Engineer: The target is a bacterial DsrE family protein, tRNA 2-thiouridine synthesizing protein D: MERAVVIINEAPSSMRAWNGFRLSGALIGADTKAEVFLLNDGAFCALKGQTTPDEISGQNTGAKIKELLGLGARIRLCTQCAQTRGITEGMVVEGVEWVSMVDLAKSIRESNKVVSF

The starting antibody Fv, numbered sequentially along each chain, is: VH: DVQLQESGPSLVKPSQTLSLTCSVTGDSSKLSYISWIRKFPGNRLEYMGYVNKDDIAKYNPSLKSRISITRDTSKNQYYLDLNSVTTEDTATYYCANLVEGYWGQGTLVTVSA VL: DIVLTQSPATLSVTPGNSVSLSCRASQSVYSNLHWYQQKSHESPRLLIKYARYRASGIPSRFRGRGRGTRFRLSINSVETEDFGMYFCQQNYSSHITFGGGTKLEIK

Predicted structure:
């Protein structure tokens, strides 16, 4: 099975982050294993308890992460990025992996495609 | 919060298409996709596939040639079509969101001449 | 396909005793293994997510453990309401599969 790394740097409010998650779903639909890495402000995308008002489209990155995890994606959170932002393990969607830059480098080396948002 | 309800025929003849509807009521914002699962006599569960809110669908390879999972955003409904059924398709059919643990009550479909 | 093999197929227990149910995967699913309970005439009920996290409303007597290819569901001090079928499910692959189930019945 082909593997792709999707790097997401932007916060939940960003359409770029949202489309990174949407592309990850489309990759799964195209028989590609998606590994999503959350770096920088992308770490906030993994927070539990996010709610979006109906008036602003309902783009909920926490819910999207749950979907992707449920469908076989790996969602991998940069530990240093999360820690510098005050994010602790209990605040994060269950099933998200806490990883390092070394893990990202290994995934890049072992993947067929890398895209960044 | 969220309720899922399957509806459709309880009896289908061999070679016909089995068509089921999953209706979602309540706070559907928690449901990013809907899956279909069936339980055969003898308690074997089989995942059939899903469709998400971007209309991306993926199917169990063993069913891929005869299954379609779709949705209608205006009605908050999800659909399962299974073509060319045989008696081996007799099962209880569920719609579900496996992430949040929401399941419909299931509907028994018998395929019989 | 990732095959999940559950054992035993049937487990007889007197209420108050503790039991452990096994699920073995044909390849590593890491922690992407979930447990369901299904009582007669009911829909499946999610018990344990990602090998070890109890779903909302699940009593603490249910505990999951494991990683990779070997997983267990423990029920401490079985209650009469616990009898029924138990299934494991993996979502490491988008080709989601279920185990064959373990029937927990009164001894």
């Amino acid at each position: 099975m082909e593997r792709a790394v999707v790097i997401i740097n932007e916060a939940p409010s960003s359409m770029r982050a949202w489309n990174g998650f949407r592309l990850s779903g489309a990759l799964i639909g195209a028989d590609t294993k998606a590994e999503v890495f959350l770096l920088n402000d992308g770490a906030f995308c993994a927070l539990k308890g996010q709610t979006t008002p109906d008036e602003i489209s309902g783009q909920n990155t926490g819910a999207k992460i749950k979907e992707l995890l449920g469908l076989g994606a790996r969602i991998r959170l940069c530990t240093q990025c999360a820690q510098t932002r005050g994010i602790t393990e209990g605040m994060v969607v269950e099933g998200v992996e806490w990883v390092s830059m070394v893990d990202l480098a290994k995934s890049i080396r072992e993947s067929n495609k890398v895209v960044s948002f | 919060d969220v309720q899922l309800q399957e509806s459709g025929p309880s009896l289908v003849k061999p070679s016909q298409t089995l068509s089921l509807t999953c209706s979602v009521t309540g706070d559907s914002s928690k449901l990013s996709y809907i899956s279909w699962i069936r339980k055969f006599p003898g308690n074997r569960l089989e995942y059939m596939g899903y469709v998400n809110k971007d209309d991306i669908a993926k199917y169990n390879p063993s069913l891929k040639s005869r299954i379609s999972i779709t949705r209608d955003t205006s009605k908050n409904q999800y659909y399962l079509d299974l073509n060319s059924v045989t008696t081996e398709d007799t099962a209880t059919y569920y719609c579900a969101n496996l992430v949040e643990g929401y399941w419909g009550q299931g509907t028994l479909v018998t395929v019989s001449a | 396909d990732i095959v999940l093999t559950q054992s035993p197929a049937t487990l007889s227990v007197t209420p108050g005793n503790s039991v452990s149910l096994s699920c073995r995967a044909s390849q590593s699913v890491y922690s992407n293994l979930h447990w369901y309970q299904q009582k007669s005439h009911e829909s499946p009920r999610l018990l344990i997510k990602y090998a070890r996290y109890r779903a909302s409303g699940i009593p603490s007597r249910f505990r999951g453990r494991g990683r990779g290819t070997r997983f267990r569901l423990s029920i401490n001090s079985v209650e009469t309401e616990d009898f029924g079928m138990y299934f494991c499910q993996q979502n490491y692959s988008s080709h989601i599969t279920f185990g064959g189930g373990t029937k927990l019945e009164i001894k």

Analyst: Every structure and binding outcome here is a computed prediction, not an experimental measurement.

Engineer: What happens with heavy-chain Ser32→Gly in CDR-H1 and Glu100→Thr in CDR-H3?

Analyst: This mutant scores below the start, which remains the running best. Glycine gives up Ser32's hydrogen bond to target Glu67, and neutral threonine cannot replace Glu100's salt bridge to target Lys66.

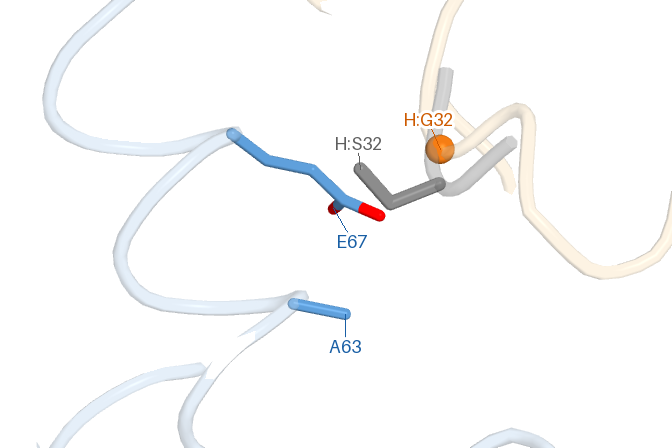
Heavy-chain Ser32→Gly near target Ala63 and Glu67, with the old side chain gray, the new orange and target residues blue. These views use one predicted model apiece and draw its polar contacts as dashes; the description keeps to bonds found in a majority of the models.

Engineer: And light-chain Asn32→Lys in CDR-L1 with Tyr92→Trp in CDR-L3?

Analyst: The pair is computed to be favorable and becomes the running best. Asn32 only grazes target Leu69, whereas the longer lysine hydrogen-bonds to target Ala73's backbone. Tryptophan keeps tyrosine's contacts with target Lys33 and extends to Arg74. These gains apparently outweigh a lost backbone hydrogen bond between light-chain Asn91 and target Gly72.

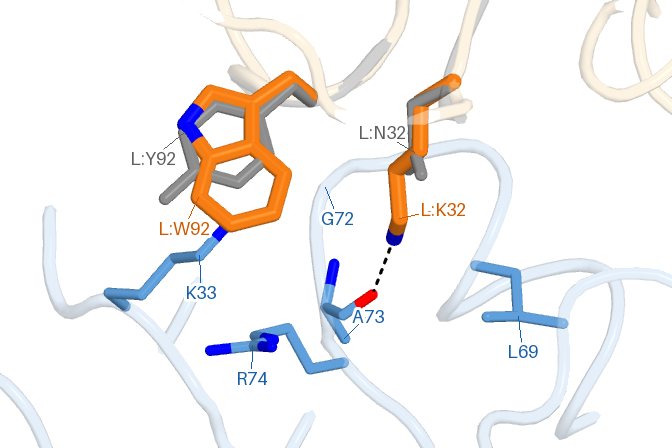
Light-chain Tyr92→Trp and Asn32→Lys with target Lys33, Leu69, Ala73 and Arg74.

Engineer: What about light-chain Asn91→Leu and Trp92→Tyr, both in CDR-L3?

Analyst: That scores below the running best. Leucine's side chain cannot make asparagine's hydrogen bond to target Leu69's backbone, and tyrosine loses the packing against target Lys33 and Arg74. Light-chain Lys32 also trades target Ala73 for Gly95 and Glu97.

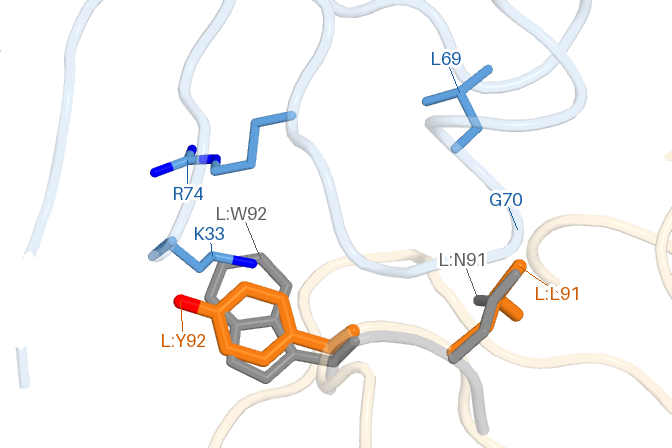
Light-chain Trp92→Tyr and Asn91→Leu with target Lys33, Leu69, Gly70 and Arg74.

Engineer: How do light-chain Ser31→Asn in CDR-L1 and Trp92→His fare?

Analyst: The mutant is expected to be a much weaker binder. Position 31 has no lasting target contact either way, while histidine merely brushes target Lys33 and Gly72. Losing tryptophan's broad packing and backbone hydrogen bond is the likelier cause.

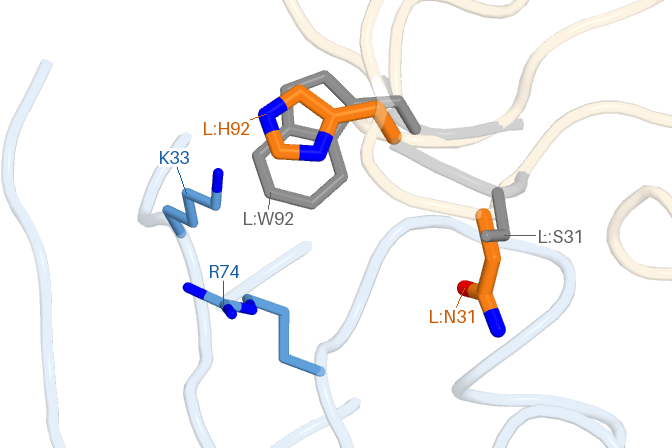
Light-chain Trp92→His and Ser31→Asn with target Lys33 and Arg74.

Engineer: Suppose we combine heavy-chain Asp54→Ile in CDR-H2 with light-chain Ser93→Asp in CDR-L3?

Analyst: That is predicted to be very damaging. Light-chain position 93, previously at the margin, gains salt bridges to target Arg3 and Lys33 and a backbone hydrogen bond to Gly72. But isoleucine forfeits the salt bridges to target Arg22 and Lys64, and heavy-chain Asn52 loses its hydrogen bond to target Glu67. The new charge pairs seem not to compensate.

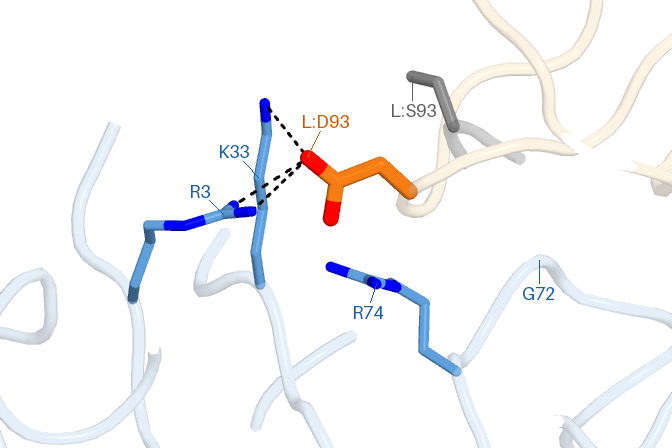
Light-chain Ser93→Asp near target Arg3, Lys33 and Gly72, with the old binder laid onto the new pose.

Engineer: What of heavy-chain Tyr33→Gly in CDR-H1 with Asp54→Val?

Analyst: It scores far below the running best. No reliable bound arrangement emerges, so the new contacts are unknown. Removing both the ring against target Glu67 and Leu71 and the charge facing Arg22 and Lys64 plausibly leaves too little anchorage.

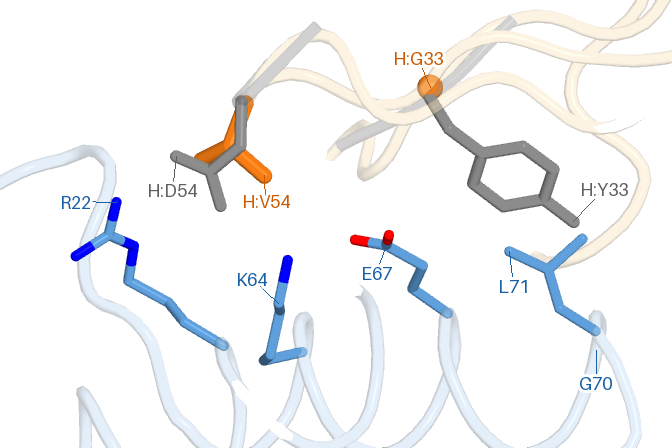
Heavy-chain Tyr33→Gly and Asp54→Val laid onto the earlier pose, near target Arg22, Lys64, Glu67 and Leu71.

Engineer: And heavy-chain Asp54→Gly with Ile56→Leu, also in CDR-H2?

Analyst: These swaps are computed to be strongly unfavorable. Position 54 again loses its salt bridges, position 56 shifts from target Ala26 to Gly29, and heavy-chain Ser32 loses its hydrogen bond. The recurring pattern suggests that the aspartate matters, though it is never swapped alone.

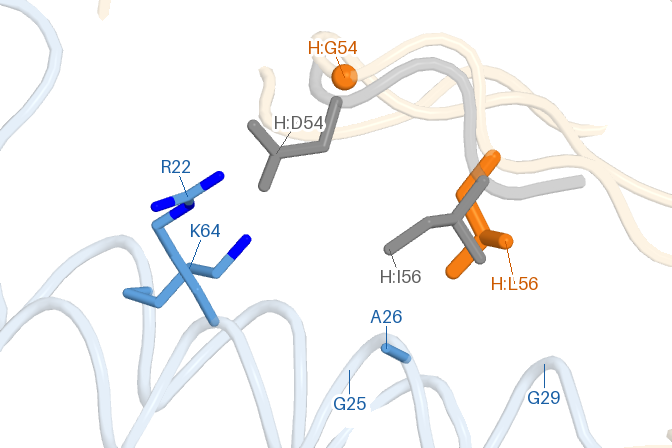
Heavy-chain Ile56→Leu and Asp54→Gly with target Arg22, Ala26, Gly29 and Lys64.

Engineer: What do heavy-chain Ser29→Lys and Ser32→Gly do in CDR-H1?

Analyst: They are predicted to be advantageous, and both join the running best. Unlike the unengaged Ser29, lysine forms a salt bridge with the target's own Asp54. That may offset two losses: Ser32's hydrogen bond to target Glu67, and heavy-chain Asp54's bridge to target Lys64. Since glycine is acceptable here, heavy-chain Glu100→Thr becomes the likelier culprit in the first mutant.

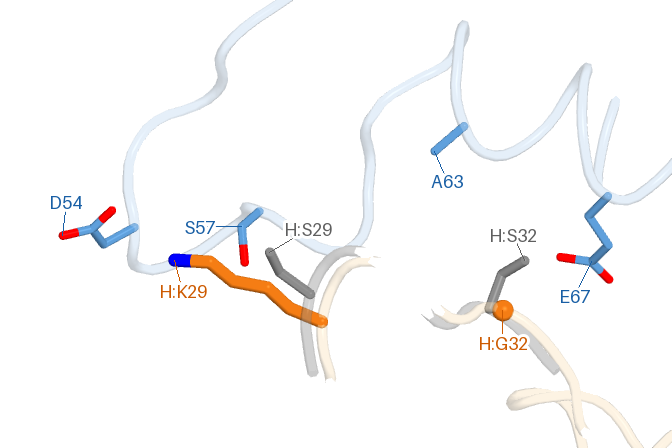
Heavy-chain Ser32→Gly and Ser29→Lys with target Asp54, Ser57, Ala63 and Glu67.

Engineer: How about heavy-chain Gly32→Ile and Ile56→Trp?

Analyst: This mutant scores far below the running best. Ile32 adds packing against target Ala63 and Glu67, but position 56 moves from target Ala26 to Gly29, and heavy-chain Asp54 exchanges target Arg22 for Lys64. Despite further contacts gained by the light chain, the added bulk may seat CDR-H2 poorly against the helix.

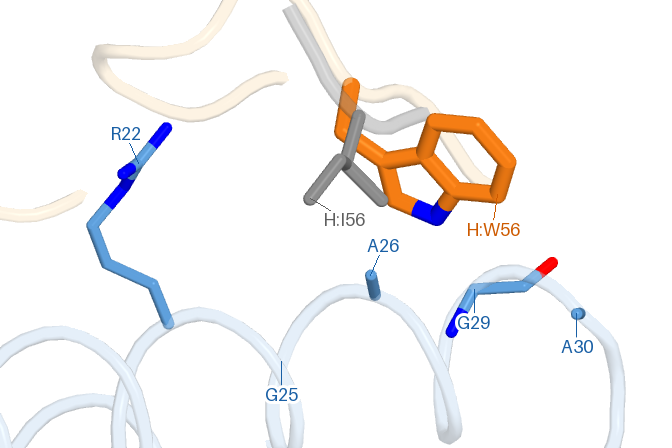
Heavy-chain Ile56→Trp with target Arg22, Gly25, Ala26 and Gly29.

Engineer: In CDR-L2, what follows from light-chain Tyr50→Ser and Tyr53→His?

Analyst: The result is expected to be a weaker binder. Both tyrosines rest against target Glu94, with Tyr50 also covering Gly95. Serine loses contact and histidine hardly reaches Glu94, suggesting that this target loop suits large rings.

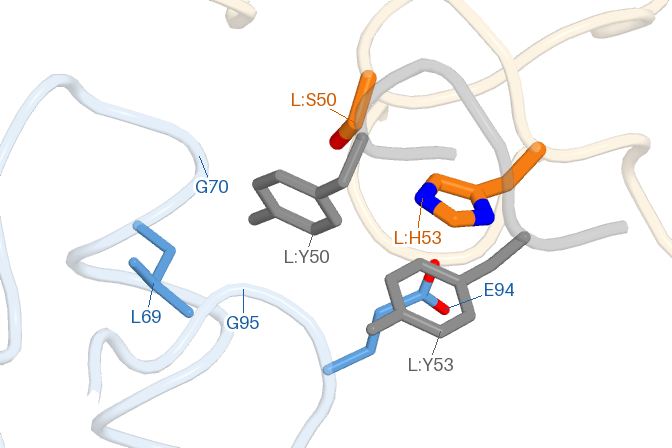
Light-chain Tyr50→Ser and Tyr53→His with target Glu94 and Gly95.

Engineer: And heavy-chain Tyr33→Trp with light-chain Ser94→Ala in CDR-L3?

Analyst: Together they are predicted to be very damaging. Tryptophan retains target Glu67 and Leu71 and adds Gly70, while light-chain position 94 stays peripheral. Heavy-chain Lys58 loses its hydrogen bond to target Ile28's backbone, but the contacts do not readily explain so large a drop.

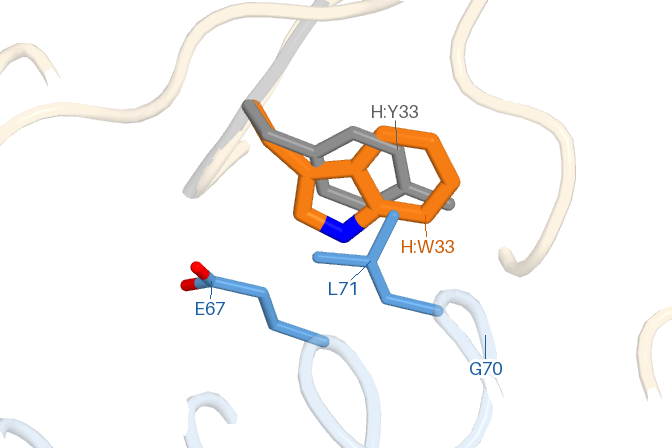
Heavy-chain Tyr33→Trp with target Glu67, Gly70 and Leu71.

Engineer: What about heavy-chain Gly101→Asn in CDR-H3 with light-chain Asn91→Ser?

Analyst: This scores above the running best and replaces it. Position 101 has no steady target contact before or after. The smaller serine stays against target Gly70 without asparagine's hydrogen bonds to the target backbone, and heavy-chain Lys58 gains packing against target Ile28. A subtly better fit is possible, but the cause is unclear.

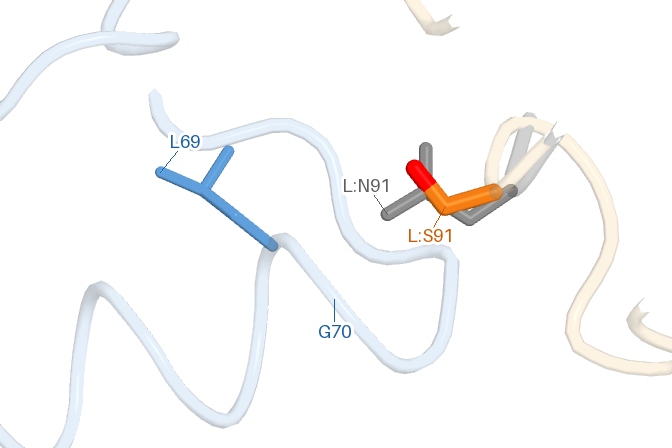
Light-chain Asn91→Ser with target Leu69 and Gly70.

Engineer: How does heavy-chain Asn52→Lys in CDR-H2 fare with light-chain Tyr53→Lys?

Analyst: The pair is computed to be unfavorable. Where asparagine only skims the surface, Lys52 pairs with target Glu67 and touches Leu71, but sits near positively charged target Lys64. That repulsion may contribute, as may heavy-chain Asp54's lost bridge to target Arg22. Light-chain Lys53 still lies against target Glu94.

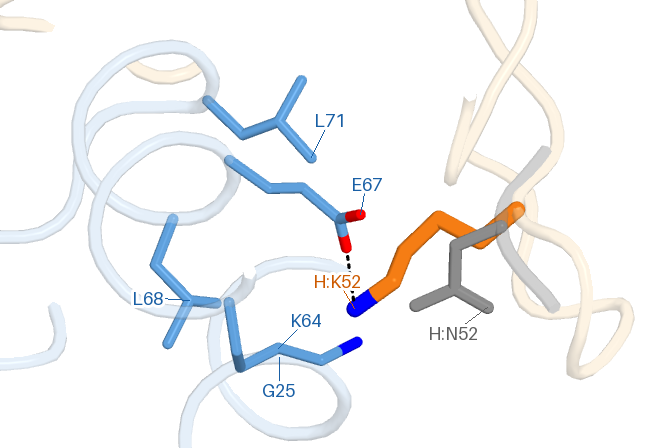
Heavy-chain Asn52→Lys with target Lys64, Glu67 and Leu71.

Engineer: And light-chain Tyr50→Leu with Ser94→Gly?

Analyst: That mutant scores below the running best. Leucine keeps target Glu94 but loses Gly95, perhaps because a branched side chain covers the loop less well than a flat ring. Position 94 loses only a glancing contact with target Ile28.

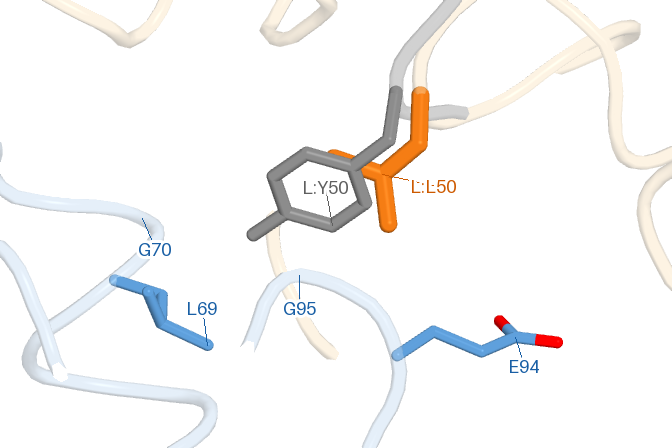
Light-chain Tyr50→Leu with target Glu94 and Gly95.

Engineer: What happens with heavy-chain Tyr50→Leu in CDR-H2 and light-chain Tyr53→Ala?

Analyst: It is expected to be a far weaker binder. Leucine still meets target Leu71, but the short alanine scarcely reaches target Glu94. Heavy-chain Tyr33 leaves target Leu71, and light-chain Ser91 and Trp92 lose packing against target Gly70 and Lys33 respectively, suggesting a disturbance across both chains.

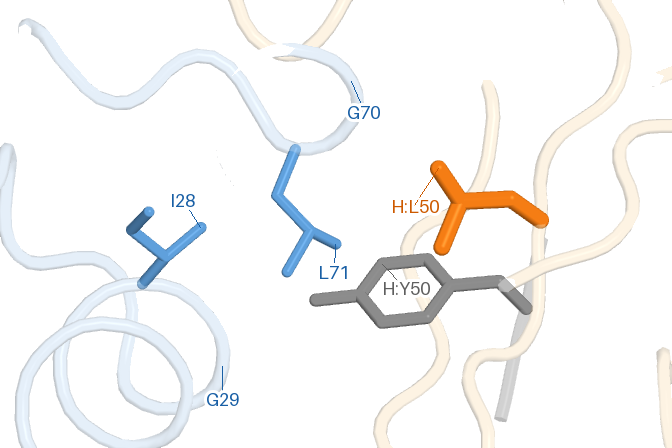
Heavy-chain Tyr50→Leu with target Ile28, Gly29, Gly70 and Leu71.

Engineer: What about heavy-chain Asn52→Arg with light-chain Tyr53→Arg?

Analyst: The combination is predicted to be damaging. The arginines add salt bridges to target Glu67 and Glu94 respectively. Yet, as with lysine, position 52 brings positive charge near target Lys64, and heavy-chain Asp54 loses its bridge to target Arg22, which may cost more than the new pairs supply.

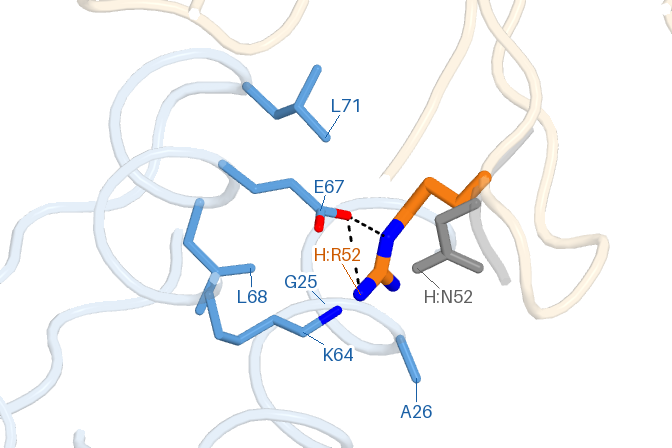
Heavy-chain Asn52→Arg with target Gly25, Lys64, Glu67 and Leu71.

Engineer: Which design is best overall?

Analyst: The one carrying heavy-chain Ser29→Lys, Ser32→Gly and Gly101→Asn with light-chain Asn32→Lys, Asn91→Ser and Tyr92→Trp. It scores far above the start, with a confidently predicted interface: VH: DVQLQESGPSLVKPSQTLSLTCSVTGDSKKLGYISWIRKFPGNRLEYMGYVNKDDIAKYNPSLKSRISITRDTSKNQYYLDLNSVTTEDTATYYCANLVENYWGQGTLVTVSA VL: DIVLTQSPATLSVTPGNSVSLSCRASQSVYSKLHWYQQKSHESPRLLIKYARYRASGIPSRFRGRGRGTRFRLSINSVETEDFGMYFCQQSWSSHITFGGGTKLEIK

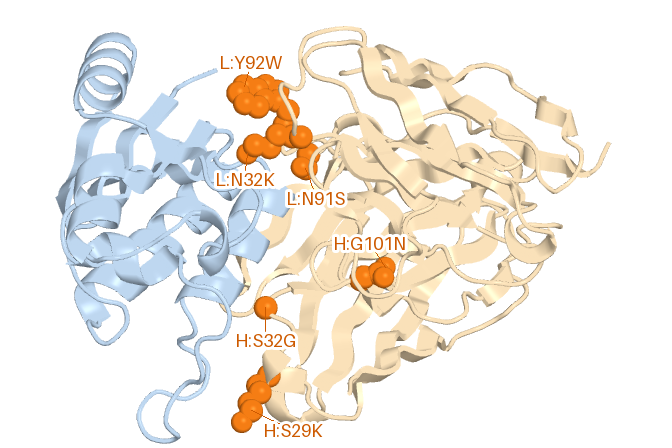
The whole final complex, target pale blue and binder pale orange, with side chains that differ from the start as orange spheres.

Engineer: So what does this target want from a binder?

Analyst: The predictions favor well-fitted aromatic rings flanked by complementary charges. Heavy-chain Tyr33 and Tyr50 cover target Leu71, and heavy-chain Ile56 fits against target Gly25 and Ala26. Heavy-chain Asp54, Lys58 and Glu100 pair with target Arg22, Asp31 and Lys66 respectively.

Light-chain Lys49, Tyr50 and Tyr53 surround target Glu94, and light-chain Trp92 spans target Lys33 and Arg74. The favored light chain also has a long hydrogen-bond donor at 32 and a small residue at 91, although paired swaps leave individual credit uncertain.

The predictions disfavor mutants that neutralize heavy-chain Asp54 or Glu100, put positive charge at heavy-chain 52, reshape heavy-chain Tyr33 or Ile56, or shrink the contacting rings. Extra contacts appear to help little when they unsettle these anchors.